The target is a coil-containing protein from an unclassified Caudoviricetes virus, and the sequence used may be one domain of it. Its site spans several helices and adjoining loops, mixing aromatic and charged side chains.

Target sequence: MAHSEARKISNGQMSSILCGDPLFWRFLKEWVWAHTEVELFISNKEQCKKSVYWLFEVESRSELNEGAAATSWRRVHKDFKRWKDVF

Starting design, a 91-residue minibinder: HKMTLRERIRRKMRNAFEERQKNQEKAKKIYKKKMAKAGGGESKEEVKAEYKAERSKNNAIFFNTLDELEAEEAAAEAAGALDVEVDEDEQ

This is the structural model for those sequences.
Amino acid sequence: MAHSEARKISNGQMSSILCGDPLFWRFLKEWVWAHTEVELFISNKEQCKKSVYWLFEVESRSELNEGAAATSWRRVHKDFKRWKDVF
Amino acid sequence: HKMTLRERIRRKMRNAFEERQKNQEKAKKIYKKKMAKAGGGESKEEVKAEYKAERSKNNAIFFNTLDELEAEEAAAEAAGALDVEVDEDEQ
């Protein structure tokens, strides 16, 4: 397999990729319920995007690349990778 | 109904989220008030930047609190203490 420039994926780009992944939809619903008791409805990429924006208090994907939102995103992304490995 | 340490930690996580929501509502009220008075000491751009920074601060506090509670949960799990009955809260 040829390597690609996409190996340096930003948090914003990663969030876009994950919002299209039904495994991430299930993870995010479970994660948010466990931490907030809010029940999310995620059945498509757009609903997932809105949930991410709500959770991280951002208005665009690029805001996940810097500051406190970047730290918070990396924490949740790490939780997803661990969650996915258990299954 | 008695509460386990596990249940108390989960309650504290939900309380941290509620505190975030409460503080975001406070920030929104201040933002609206300052936007209505923009030009009296701060520009609209400065008011928007302050609001965004305050939201970001409140959200960071929430996630930091979650990190602390998850560390507490992990330590209690290692000690076999998660299912031990505890007092709900102390003053």

All structures and binding effects described here are computed, not measured. Each round makes substitutions in the binder's parent sequence, the best design so far, and is compared with it.

## Round 1: R20Y and A81E

R20Y with A81E is predicted to bind much worse, and the parent stays. R20, in binder helix 1, forms a salt bridge with target E57 and hydrogen-bonds to the target L55 backbone, while loop residue A81 makes no steady contact. The variant has no reliable placement, plausibly because tyrosine cannot replace arginine's charge and reach.

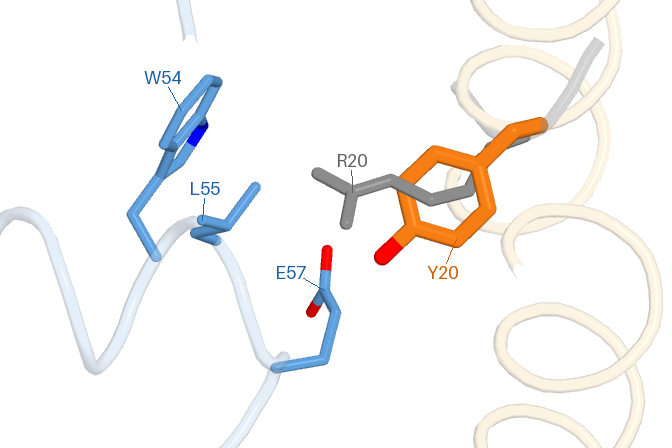
R20Y overlaid on the parent's pose near target W54, L55 and E57, with the old side chain gray, the new one orange and target residues blue. Throughout, dashed lines are the polar contacts of just the one model drawn; some don't hold up in repeat predictions, and the text doesn't count them.

## Round 2: R20V and F62T

The pair R20V and F62T is also predicted to bind much worse and is dropped. Valine is short and uncharged, and threonine replaces a helix 2 ring that only grazes target T36. Again no dependable pose emerges, which casts suspicion on the loss of R20.

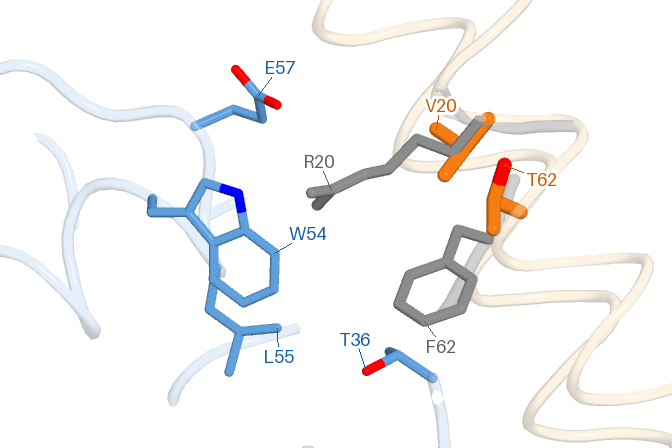
R20V and F62T overlaid on the parent's pose near target T36, W54, L55 and E57.

## Round 3: R14V and Q24H

With R14V and Q24H, both in helix 1, the design is predicted to bind much better and becomes the parent. V14 still rests against target T36 and E37, and binder R10 takes over the salt bridge to E37. Where Q24 hardly reaches target E57, H24 packs against it and forms a hydrogen bond. That bond may explain the gain, though neither substitution is isolated.

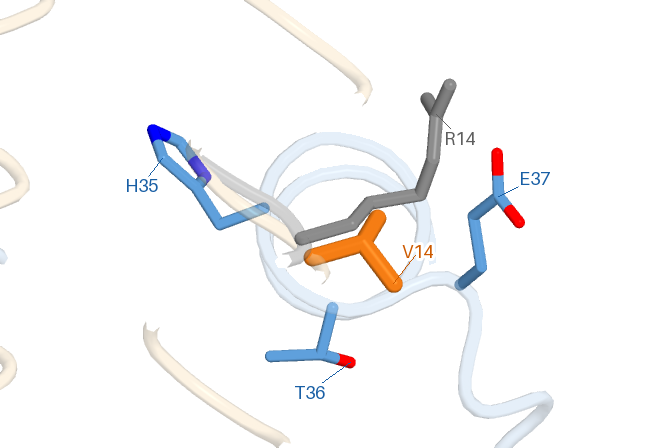
R14V beside target H35, T36 and E37.

## Round 4: F17L and N59L

F17L plus N59L is predicted to bind better, and both are carried forward. L17 keeps target T36 and W54 but loses V38. In helix 2, N59 hydrogen-bonds to the backbone of target L55 and F56, whereas L59 lies against target F56, E57, A68 and A69. Leucine suits this largely nonpolar patch, but the credit cannot be divided.

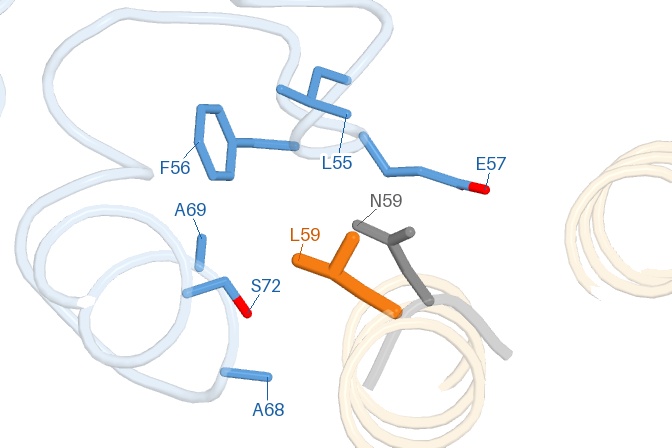
N59L among target L55, F56, E57, A68, A69 and S72.

## Round 5: K52Y and S56R

Combining K52Y and S56R in helix 2 gives a design predicted to bind much worse, so the parent stands. Y52 trades lysine's salt bridge with target E66 for a hydrogen bond to target E59. The bulkier R56 loses serine's bond to the target A68 backbone. Binder H24 and N58 also lose their bonds to target E57, suggesting a wider disturbance.

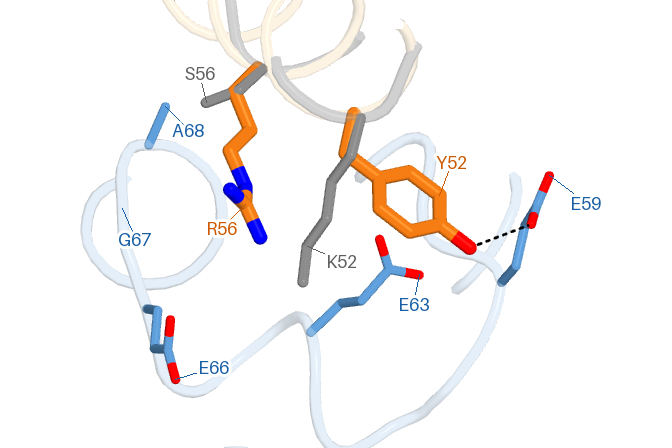
S56R and K52Y near target E59, E63, E66, G67 and A68.

## Round 6: L66K

L66K alone is predicted to bind much worse and is discarded. Leucine packs against target H35; lysine touches H35 and W31 but brings a positive charge close to target R75. Repulsion probably explains why binder E70 loses its salt bridge to R75, while binder F63 slips off target L55 and F56.

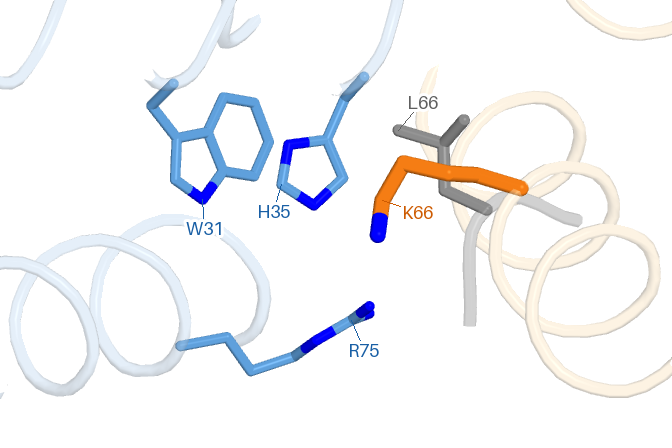
L66K beside target W31, H35 and R75.

## Round 7: L66V and E70S

For L66V with E70S, the design is predicted to bind worse, leaving the parent in place. V66 still meets target H35, but S70 gives up glutamate's hydrogen bond to H35 and its salt bridge to target R75. The missing acid is a likely cause, though the smaller valine may contribute.

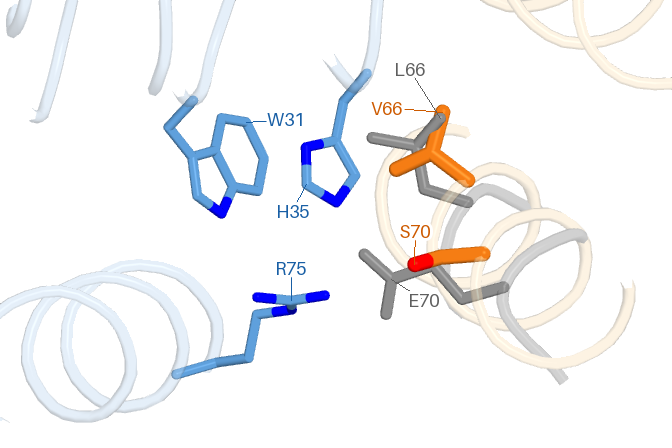
E70S and L66V beside target W31, H35 and R75.

## Round 8: H24Y and L59M

Together, H24Y and L59M are predicted to bind much worse and are not kept. Y24 packs against target E57 without histidine's hydrogen bond. M59 retains target F56 and E57 but leaves A68 and A69. Either loss could contribute.

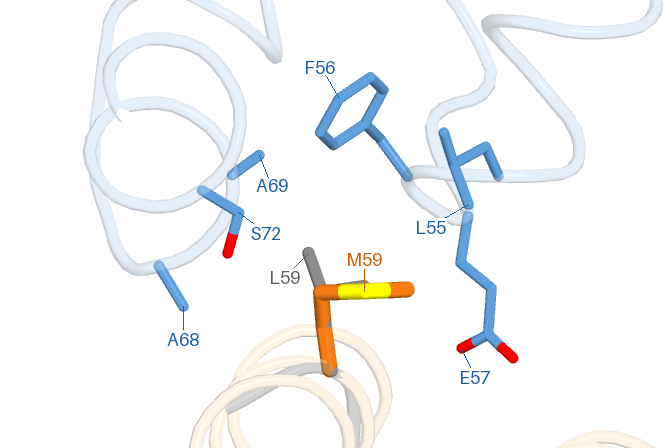
L59M among target L55, F56, E57, A68, A69 and S72.

## Round 9: L17Q

The L17Q variant is predicted to bind better and becomes the parent. Glutamine keeps leucine's contacts with target T36 and W54 and also reaches V38. Its longer side chain and polar tip may suit this partly polar surface, although it makes no evident hydrogen bond to the target.

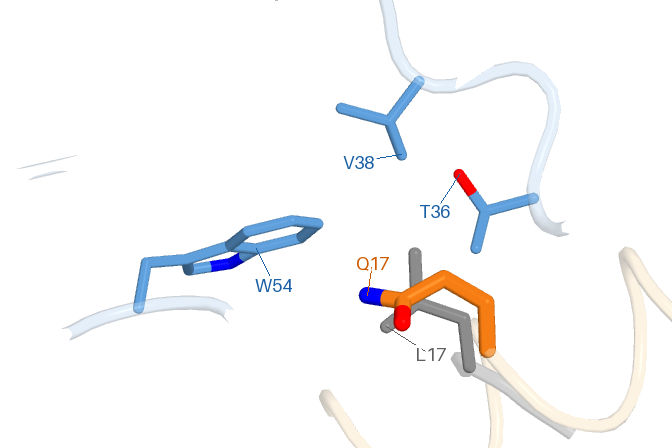
L17Q against target T36, V38 and W54.

## Round 10: L59A

L59A is predicted to bind about as well as the parent, which is retained. Alanine touches only target E57, giving up F56, A68 and A69. Leucine's extra packing thus appears dispensable in this parent, and the contacts do not show why.

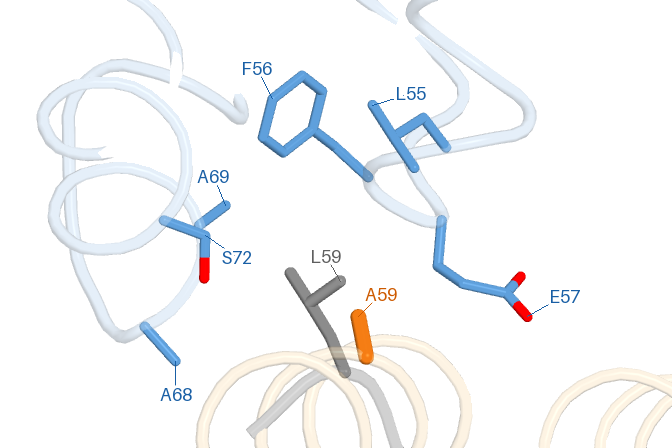
L59A among target L55, F56, E57, A68, A69 and S72.

## Round 11: F62M

F62M leaves predicted binding essentially unchanged and is not adopted. Phenylalanine rests on target T36, whereas methionine only brushes target L55. The ring seems to contribute little.

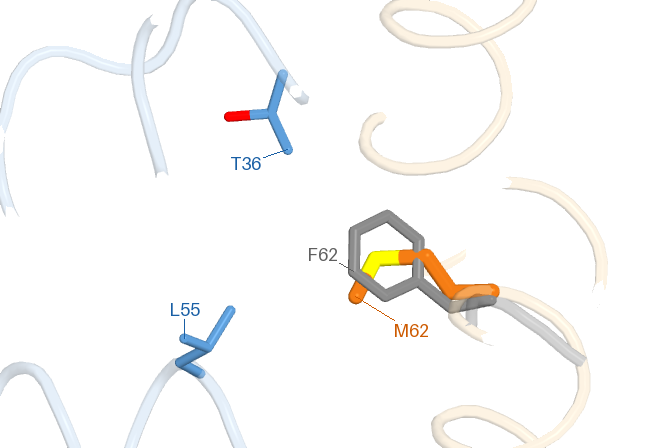
F62M near target T36 and L55.

## Round 12: R20I and L59V

A design carrying R20I and L59V is predicted to bind much worse and is set aside. It adopts a different pose, with I20 against target V86 and V59 against target E30 and W83. Since position 59 tolerates alanine, the likelier cause is losing R20's bonds to target E57 and the backbone of target W54 and L55.

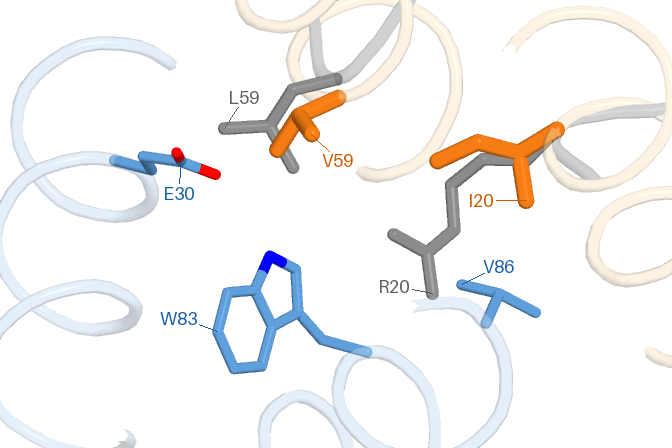
L59V and R20I, with the parent overlaid on the new pose, near target E30, W83 and V86.

## Round 13: V14A

V14A makes no appreciable difference to predicted binding, and valine stays. Both side chains touch target E37, so this position appears to need little bulk.

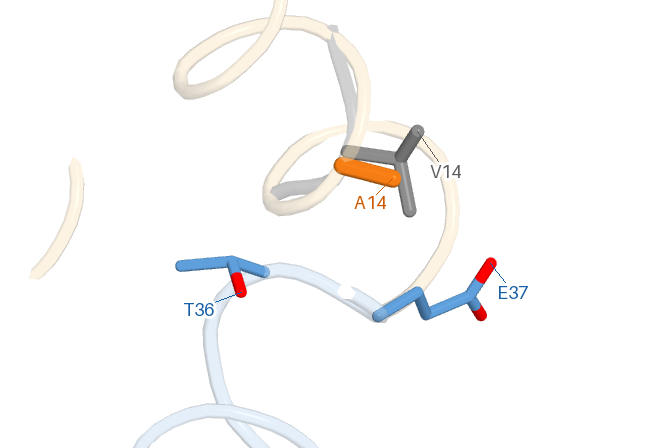
V14A beside target T36 and E37.

## Round 14: R20Y

On its own, R20Y is predicted to bind much worse and is rejected. No reliable pose is found once arginine's salt bridge to target E57 and its bonds to the target backbone are removed. This isolates position 20 and supports the inference that its arginine anchors the binder.

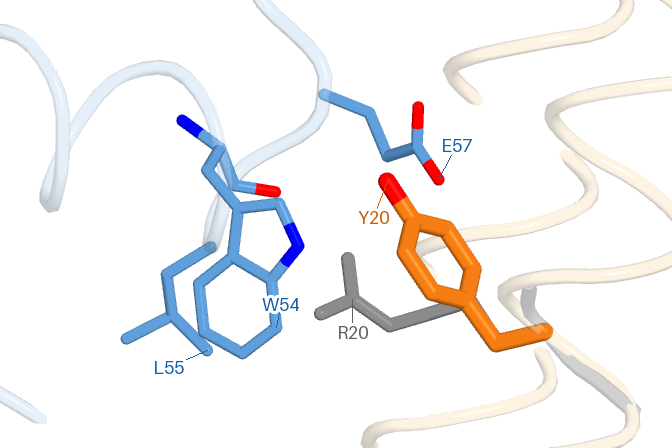
R20Y overlaid on the parent's pose near target W54, L55 and E57.

## Round 15: H24Y and L59I

Pairing H24Y with L59I gives predicted binding level with the parent, which remains. Y24 again lacks the hydrogen bond to target E57, while I59 preserves leucine's contacts with target F56, E57, A68 and A69. Tyrosine is therefore tolerated here. That points toward methionine as the problem in round 8, although the parents differ at position 17.

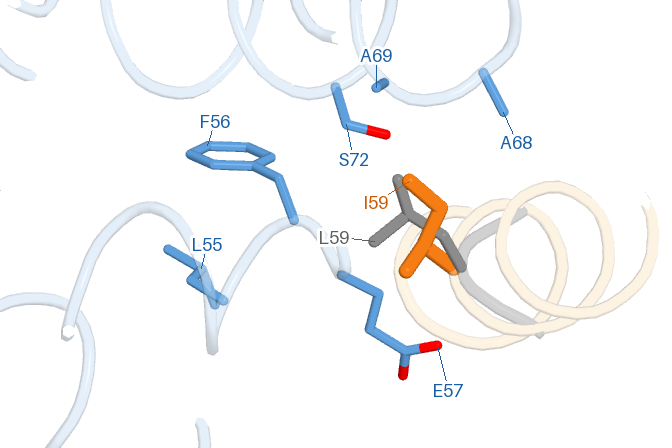
L59I among target L55, F56, E57, A68, A69 and S72.

## Round 16: V14R and F63M

V14R with F63M is predicted to bind about equally well, and neither is carried forward. R14 restores its salt bridge to target E37. M63 keeps phenylalanine's contacts with target W31, L55, F56 and S72 but loses R75 and V76. Flexible methionine may fill enough of this pocket, or a gain and a loss may cancel.

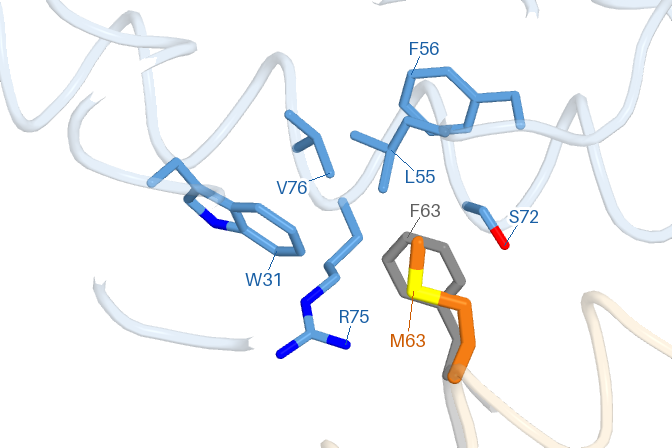
F63M among target W31, L55, F56, S72, R75 and V76.

## Round 17: F63L and D67S

With F63L and D67S, the design is predicted to bind much worse, and the parent holds. L63 touches only target S72, apparently too short to reach the pocket's nonpolar walls. S67 loses aspartate's salt bridge to target R75. The two effects cannot be separated.

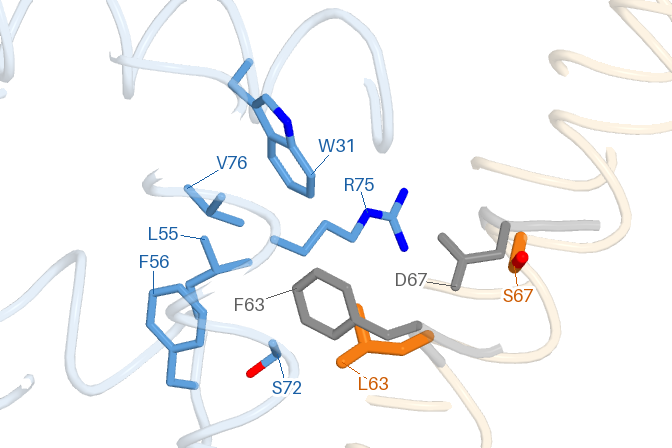
F63L and D67S near target W31, L55, F56, S72, R75 and V76.

## What the target wants

The best design comes from round 9. It carries R14V, F17Q, Q24H and N59L and is predicted to bind much better than the start, with a confidently modelled interface.

Final sequence: HKMTLRERIRRKMVNAQEERQKNHEKAKKIYKKKMAKAGGGESKEEVKAEYKAERSKNLAIFFNTLDELEAEEAAAEAAGALDVEVDEDEQ

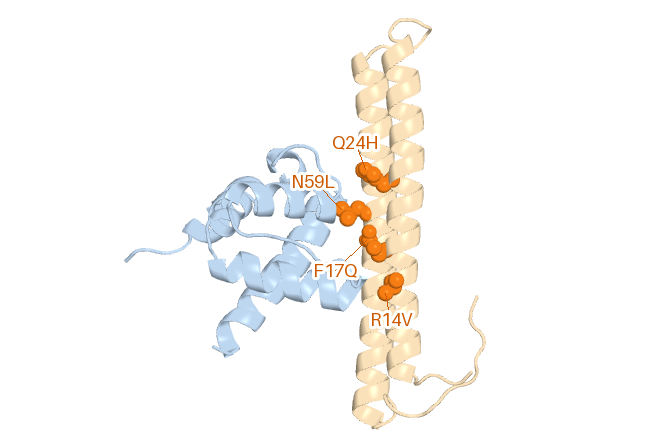
The final complex, with the target pale blue, the binder pale orange and side chains that differ from the start as orange spheres.

The predictions most clearly favor arginine at binder position 20, engaging target E57 and the backbone of target W54 and L55. Every variant lacking it loses or changes the pose. Nearby, they favor glutamine over leucine at position 17, and histidine at 24 can hydrogen-bond to target E57, though tyrosine can be tolerated.

On helix 2, they favor a large nonpolar residue at binder position 63, phenylalanine or possibly methionine, reaching target W31, L55 and F56. Around target H35 and R75, they favor an uncharged leucine at binder position 66 and, on the evidence of paired substitutions, acids at 67 and 70. Binder K52 and S56 are best left alone beside the acidic stretch around target E66.

Binder positions 14, 59 and 62 allow some latitude, although methionine at 59 is suspect. The predictions argue against removing R20, placing positive charge near target R75, or shrinking residue 63 while removing the acid at 67.